# Exploring a minibinder against a bacterial cytidine deaminase

A methionine sits in a surface loop of this bacterial cytidine deaminase, offering a flexible, oily side chain to two helices of a 93-residue minibinder. Each design below makes one or two substitutions in the best design so far and is compared with it. All structures and binding outcomes are computational estimates, and none has been measured.

Target sequence: MSDNELIQRAIKMRSQALAPYSNYKVGAAVLTESGRIFGGCNIENSSYSLTICAERVALFKAVSEGETKFKALSVSTNNAGMPCGACRQVIWDICGDIPILIADDNSLIVKTESIKLLPMPFDATKLS

Starting binder: LRELRREHDRFSRSFEREYDYLQRNAKTDEDREMLKLLRNSVKNIGDRISFLESKVRNGELTAEQERFFIAKLEEDVRQAQIDKAVLEREILN

Predicted complex (target, then binder):
Amino acid sequence: MSDNELIQRAIKMRSQALAPYSNYKVGAAVLTESGRIFGGCNIENSSYSLTICAERVALFKAVSEGETKFKALSVSTNNAGMPCGACRQVIWDICGDIPILIADDNSLIVKTESIKLLPMPFDATKLS
Amino acid sequence: LRELRREHDRFSRSFEREYDYLQRNAKTDEDREMLKLLRNSVKNIGDRISFLESKVRNGELTAEQERFFIAKLEEDVRQAQIDKAVLEREILN
């Protein structure tokens, strides 16, 4: 399974995003240890607290299908932004430390890990 | 909303002023890549604020929707600030 296949699925899912309130479209895909890929896109709701991010859609679909172990997750935005803090926590809780592939609307921009996205900012306010 | 825009723009300008310095001082390719990613994230937040401002100007959101949207963007700005502080510490020791 190439990183490119996982990235292309996230890019495709981004086109399906339902984001009328923000116009911020995100696609995601997760590769399970069993070799399956689950895609998701962000879906905004008029009761905005019910809005769900692309990463959660992908992961929740996989979990609801019985998948428990994950190998990588990809995210696509128009210019390769970082996942939001809430999604970073969900990725960690479900997947632990896995490769995270961050792409723009066309290609891989950054490959990182879920642990690197969850810094403990204990000293953030004390840095000189 | 005006406060959100002001806070984001202040942070964005400060980060842009420091960006080249942080890139030059980054010790690993990973840190350099993470700086690029953060820069993209800050730009994305700005675009989302602009879209929200347009929706508000056009009367297209309820007060409840506006409050939730503002709160989400405020959270994202705070996360970007934390990300910058962590990267800055890692880069500059």
């Amino acid at each position: 399974m190439s990183d490119n296949e996982l990235i292309q699925r996230a890019i495709k899912m981004r086109s399906q995003a339902l984001a009328p309130y923000s116009n911020y479209k995100v696609g995601a895909a997760v590769l399970t240890e069993s070799g399956r890929i689950f895609g998701g896109c962000n879906i905004e709701n008029s009761s905005y607290s019910l809005t769900i991010c692309a990463e959660r859609v992908a992961l929740f679909k996989a979990v609801s299908e019985g998948e428990t172990k994950f190998k990588a997750l990809s995210v696509s935005t128009n210019n390769a932004g970082m996942p939001c803090g809430a999604c970073r926590q969900v990725i960690w809780d479900i997947c632990g430390d896995i490769p995270i592939l961050i792409a723009d609307d066309n290609s891989l921009i950054v490959k990182t890990e879920s642990i690197k996205l969850l810094p403990m900012p204990f000293d953030a306010t004390k840095l000189s | 909303l005006r406060e959100l825009r002001r806070e984001h723009d202040r942070f964005s300008r400060s980060f842009e002023r420091e960006y080249d310095y942080l890139q030059r001082n980054a010790k690993t390719d990973e840190d350099r890549e993470m700086l690029k990613l953060l820069r993209n994230s800050v730009k994305n937040i700005g675009d989302r604020i602009s879209f929200l401002e347009s929706k508000v100007r056009n009367g297209e959101l309820t007060a409840e929707q506006e409050r939730f949207f503002i709160a989400k963007l405020e959270e994202d700005v705070r996360q970007a600030q934390i990300d910058k502080a962590v990267l800055e510490r890692e880069i500059l020791n």

That methionine is target M82, and the binder meets the site with helices 2 and 3.

## Design 1: D83E

Binder D83, in helix 3, rests against target M82 and forms a salt bridge with target R88. Can a longer acid do the same job?

Result: Computed binding drops sharply, and the binder cannot be placed reliably. Since the charge is unchanged, the site probably has strict demands on reach.

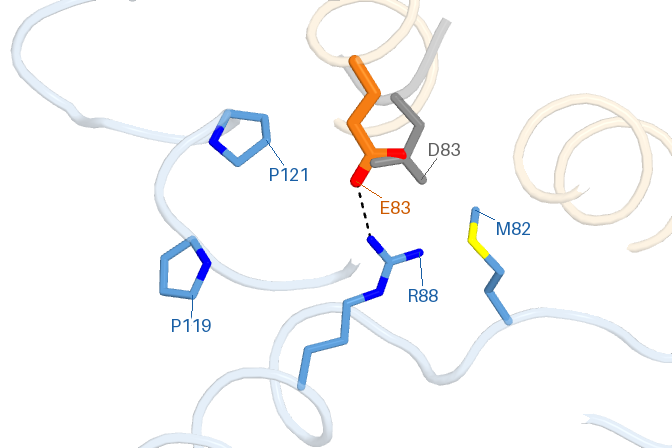
D83E, with the old side chain gray, the new one orange, and target M82, R88, P119 and P121 blue. The close-ups each come from a single predicted structure, whose polar contacts are dashed; the text follows the consensus of the predictions, so the two can differ.

## Design 2: K43E

In helix 2, binder K43 only grazes target N79. What does reversing its charge do?

Result: Predicted binding is about the same. The glutamate stays just as peripheral, which may explain the indifference, although binder N40 loses a hydrogen bond to the backbone of target A80.

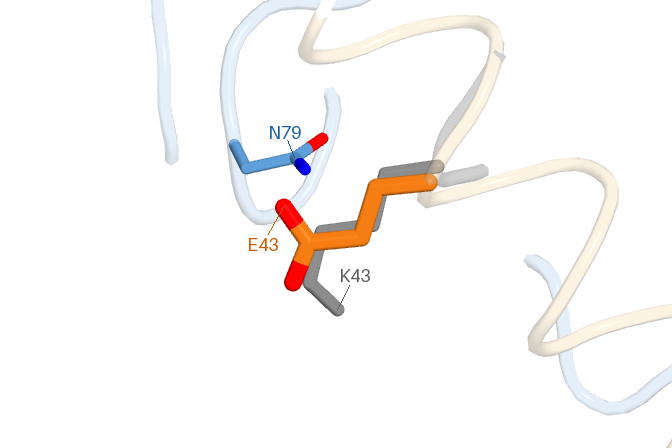
K43E beside target N79.

## Design 3: L37K

Binder L37, in helix 2, lies against target M82, I102 and V110. How does lysine fare there?

Result: This is a far poorer predicted binder, with no dependable bound arrangement. A likely cause is the cost of burying a charge among hydrophobic side chains.

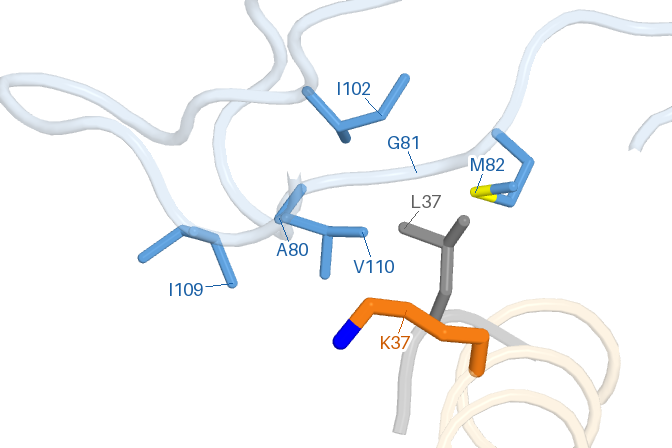
L37K near target M82, I102 and V110.

## Design 4: R48Q and R89A

Binder R48 leans on target Y24 from helix 2, while binder R89 in helix 3 has no lasting target contact. What happens without these arginines?

Result: Computed binding hardly moves. The glutamine touches target S22 as well as Y24, suggesting that this contact needs no positive charge.

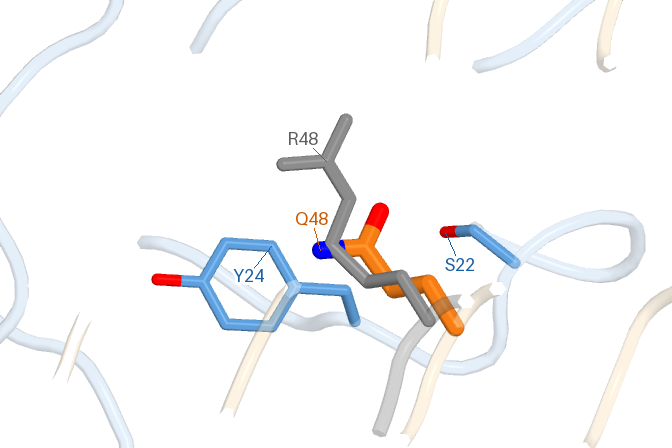
R48Q with target S22 and Y24.

## Design 5: S41D and F51L

Binder S41 touches target M82 and hydrogen-bonds to its backbone. Farther along helix 2, F51 covers target Y21, S22 and N23. What if they become aspartate and leucine?

Result: The pair is computed to be unfavorable, and the binder's placement becomes uncertain. Aspartate lacks serine's hydrogen-bond donor, a possible cause, but this design alone cannot separate the substitutions.

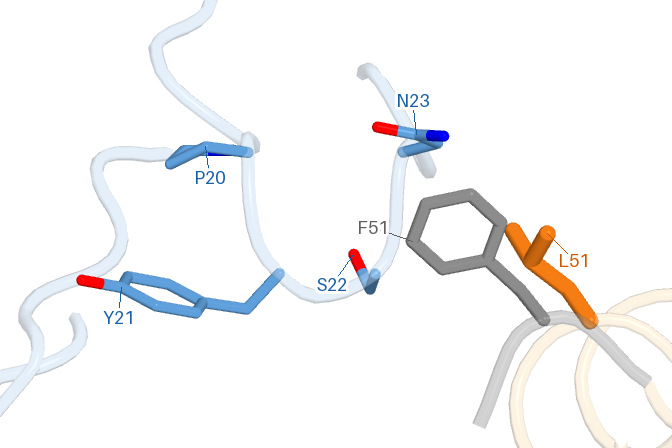
F51L, one of the two substitutions, near target Y21, S22 and N23.

## Design 6: F51L

What does leucine alone do in place of the ring that covers target Y21, S22 and N23?

Result: Predicted binding is essentially unchanged. Leucine keeps target S22 and N23 but loses Y21, and binder N40 loses its bond to target A80. This points to S41D as the likely liability in design 5.

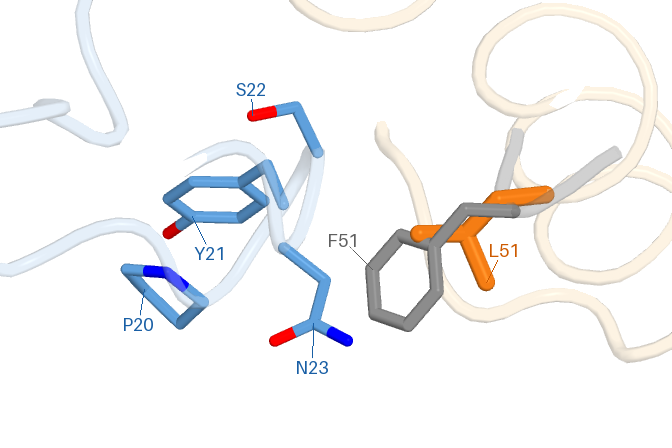
F51L beside target P20, Y21, S22 and N23.

## Design 7: E33Y

Binder E33, in helix 2, sits against target V110. Does an aromatic ring suit that neighbor?

Result: The substitution is computed to be neutral, so the start remains the best design so far. Tyrosine meets the same valine without finding new partners, and the bond from binder N40 to target A80 again disappears.

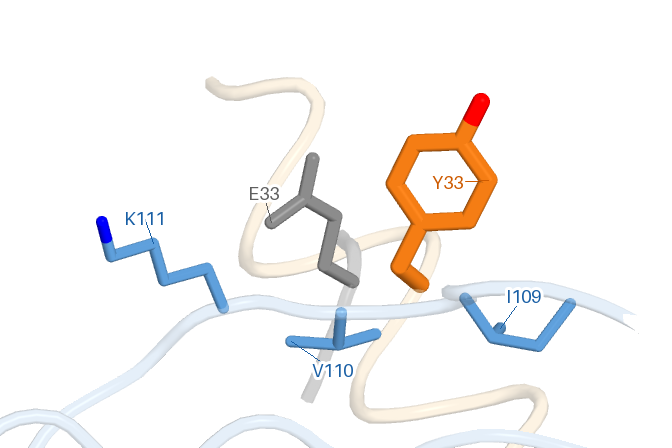
E33Y with target I109, V110 and K111.

## Design 8: L37A and F68E

Binder L37 contacts target M82, I102 and V110, while F68 in helix 3 lies against target Y48 and S49. What comes of replacing both large hydrophobic side chains?

Result: Computed binding goes up greatly, and both substitutions are carried forward. Alanine retains only target M82, while binder M34 gains contact with target M82 and V110. The glutamate touches target S47 and hydrogen-bonds to the backbone of target Y48. Binder N40 and K55 lose their bonds to the backbone at target A80 and P20.

Alanine may let helix 2 settle differently, and glutamate may suit the polar groups nearby, but neither can be credited separately.

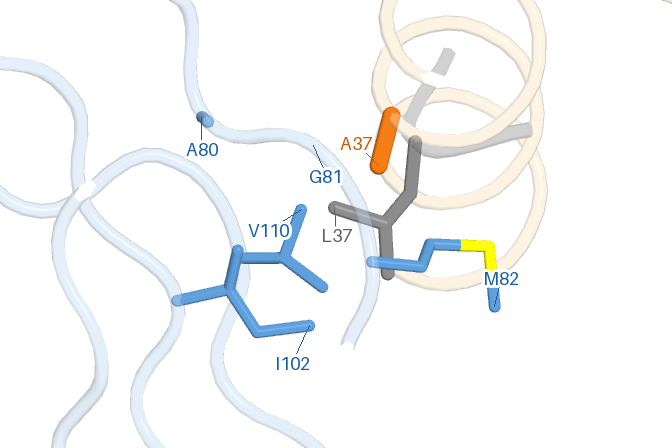
L37A with target M82, I102 and V110.

## Design 9: N44M

From helix 2, binder N44 rests on target Y24 and hydrogen-bonds to both it and target N79. Is methionine a useful replacement?

Result: Computed binding goes down. Methionine fits against target Y24, N79 and G81, but that packing apparently fails to repay the lost hydrogen bonds.

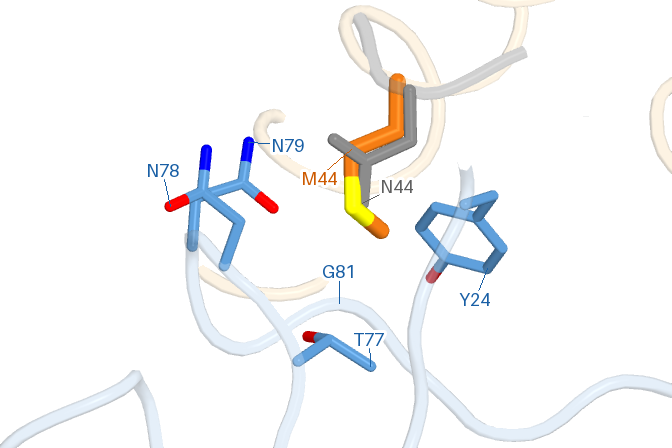
N44M among target Y24, N79 and G81.

## Design 10: D76Q

Binder D76, in helix 3, only brushes target C84. Does a longer, neutral side chain make a difference?

Result: The design is a poorer predicted binder. Glutamine makes no consistent target contact, and the contacts do not explain the decline.

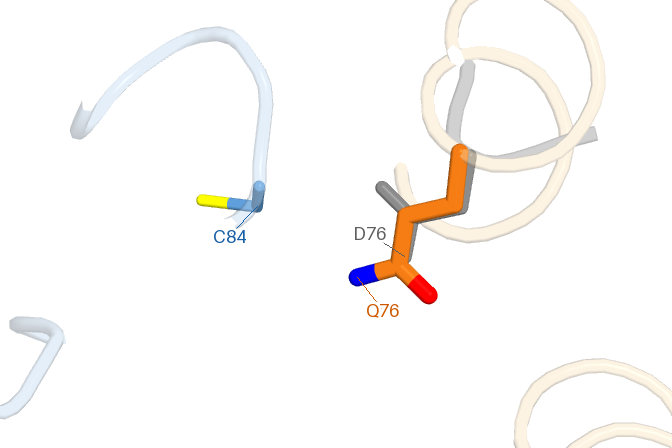
D76Q near target C84.

## Design 11: F69I

Binder F69, in helix 3, touches target Y21 and Y48. How does a smaller, branched side chain compare?

Result: Computed binding rises, and F69I joins the best design so far. Isoleucine keeps target Y48, which binder E68 now also presses against, while binder L61 replaces K55 against target Y21. The smaller residue may let its neighbors fit better around the tyrosines.

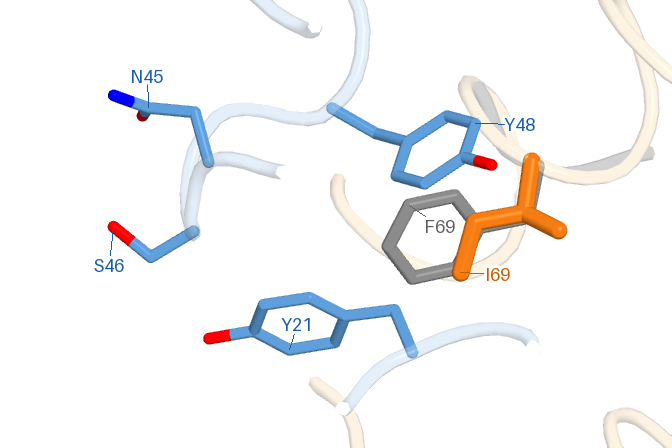
F69I with target Y21 and Y48.

## Design 12: Q65W

Binder Q65, in helix 3, hydrogen-bonds to the backbone of target S46. What does tryptophan do here?

Result: It is computed to be strongly unfavorable. Tryptophan touches target Y21, E44, S46, S47 and Y48, and bonds to the backbone of target N45 and S46. However, binder N44 and E68 lose hydrogen bonds to target Y24 and Y48, and binder L61 leaves target Y21. The bulky ring seems to gain its contacts at the expense of the wider fit.

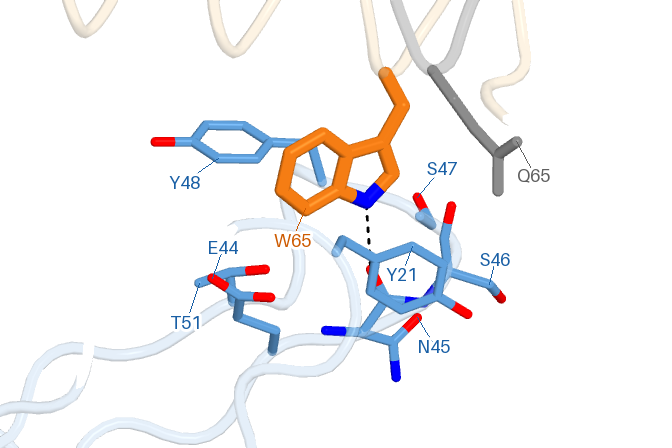
Q65W amid target Y21, E44, N45, S46, S47 and Y48.

## Design 13: K55W and D83I

Binder K55, in helix 2, skims target P20 and Y21. Binder D83 touches target M82 and pairs with target R88. Can both positions turn hydrophobic?

Result: Predicted binding falls steeply, leaving no trustworthy model of the complex. Losing the salt bridge is a plausible cause, given the sensitivity seen with D83E, though tryptophan may contribute.

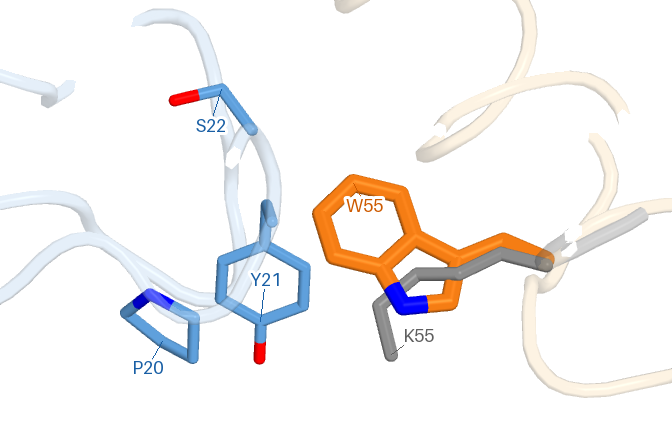
K55W, overlaid on the earlier design's pose, near target P20, Y21 and S22.

## Design 14: M34H and K43Y

In helix 2, binder M34 lies against target V110 and T112, and binder K43 just reaches target N79. How do histidine and tyrosine perform?

Result: Together they make a poorer predicted binder. Histidine touches and hydrogen-bonds to target T112 but loses V110, while tyrosine remains peripheral. The lost hydrophobic contact may be responsible, although neither substitution is tested alone.

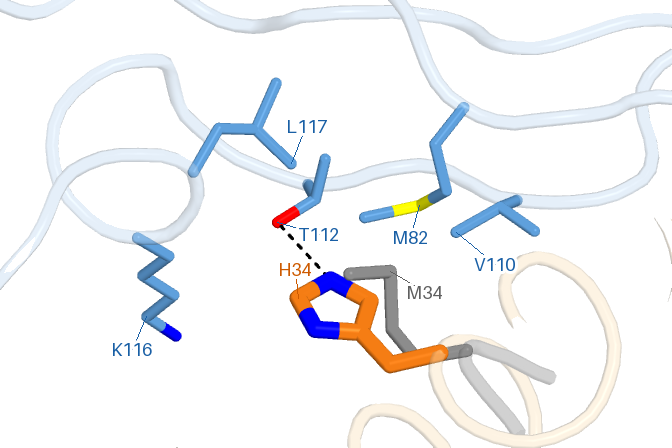
M34H with target M82, V110 and T112.

## Design 15: E30D and E33F

Binder E30, in helix 2, has a hydrogen bond to target T112 and a salt bridge to target K116. Binder E33 touches target V110. What follows from shortening one and making the other aromatic?

Result: Computed binding stays about level. Aspartate loses both interactions and merely grazes target K111, while phenylalanine keeps target V110. Those polar links may be dispensable, unless phenylalanine compensates.

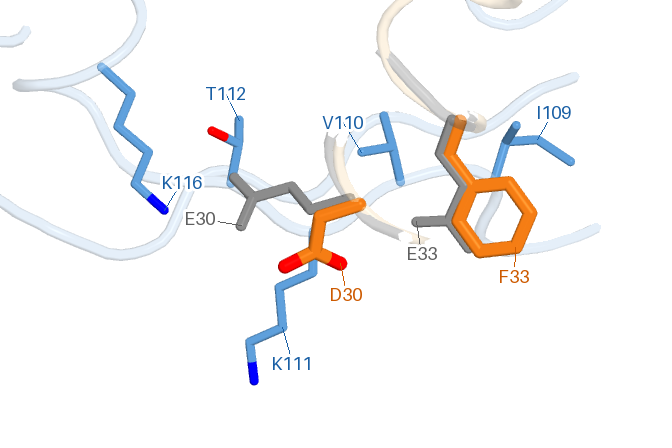
E30D and E33F near target V110, K111, T112 and K116.

## Design 16: Q79W

Binder Q79, in helix 3, rests against target G85 and R88. Does a large ring change things?

Result: There is little change in predicted binding. Tryptophan keeps both partners and adds target L118, while binder S41 replaces L38 in packing against target M82. The ring appears to fit without offering an advantage.

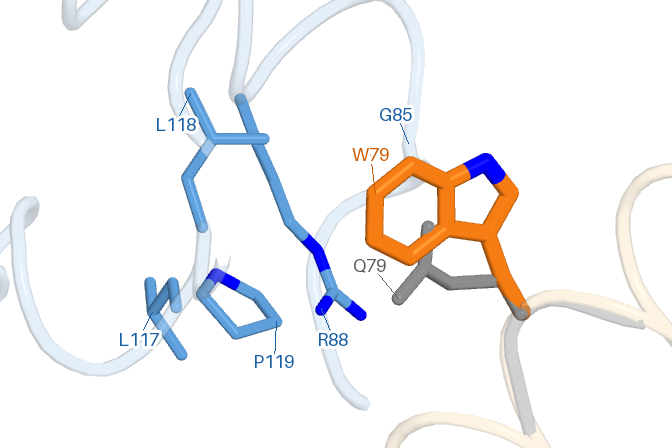
Q79W with target G85, R88 and L118.

## Design 17: K43Q

Binder K43 still makes only glancing contact with target N79. What about a neutral amide?

Result: Computed binding holds steady. Glutamine is equally marginal, and together with K43E this suggests that charge matters little here.

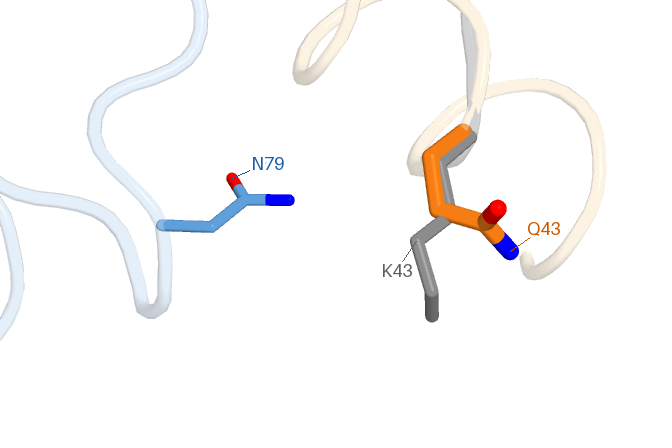
K43Q beside target N79.

## Design 18: E33G

Binder E33 lies against target V110. What if its side chain is removed altogether?

Result: The design is a better predicted binder, and E33G is kept. Glycine scarcely meets target I109 and V110, and binder S41 replaces L38 in packing against target M82. That exchange also accompanies the neutral Q79W, so the contacts do not explain the gain. Since tyrosine and phenylalanine bring no apparent benefit here, less bulk may let the helix sit more comfortably.

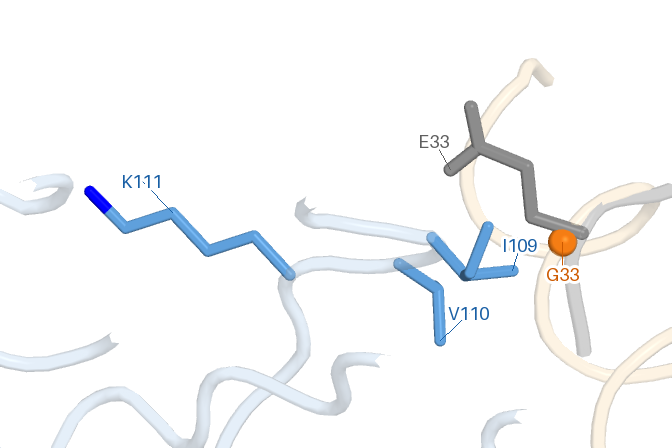
E33G with target I109, V110 and K111.

## The overall best: E33G, L37A, F68E and F69I

Design 18 is the overall best, a far better predicted binder than the start, with a confidently modelled interface.

Final binder: LRELRREHDRFSRSFEREYDYLQRNAKTDEDRGMLKALRNSVKNIGDRISFLESKVRNGELTAEQEREIIAKLEEDVRQAQIDKAVLEREILN

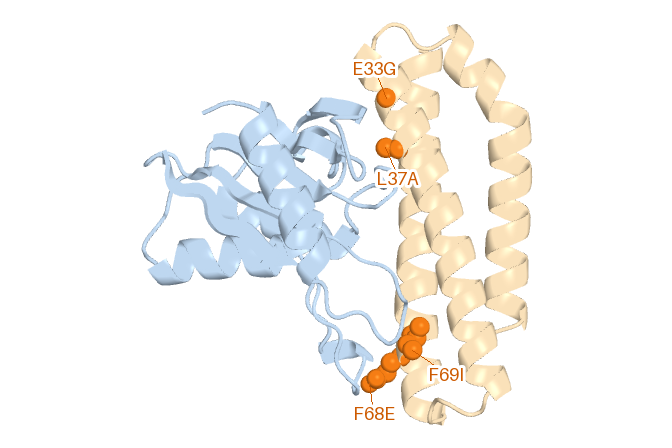
The final complex, with the target pale blue, the binder pale orange, and the side chains that differ from the start as orange spheres.

## What this target wants from a binder

Along helix 2, the predictions favor a hydrophobic M34 against target M82 and V110, with small residues nearby: glycine at 33 and, alongside F68E, alanine at 37. They also favor compact, neutral hydrogen-bonding residues at binder positions 41 and 44, facing the backbone of target M82 and target Y24 and N79.

Along helix 3, the favored pattern is Q65 and E68 bonding to the backbone of target S46 and Y48, I69 against target Y48, and the short acid D83 paired with target R88.

The predictions argue against lysine at binder position 37, methionine at 44, tryptophan at 65, glutamine at 76 and glutamate at 83. Paired substitutions also cast doubt on histidine at 34, aspartate at 41 and isoleucine at 83. Binder positions 43, 48, 51 and 79 appear more tolerant. Throughout, predicted binding seems to depend more on fit than on added bulk.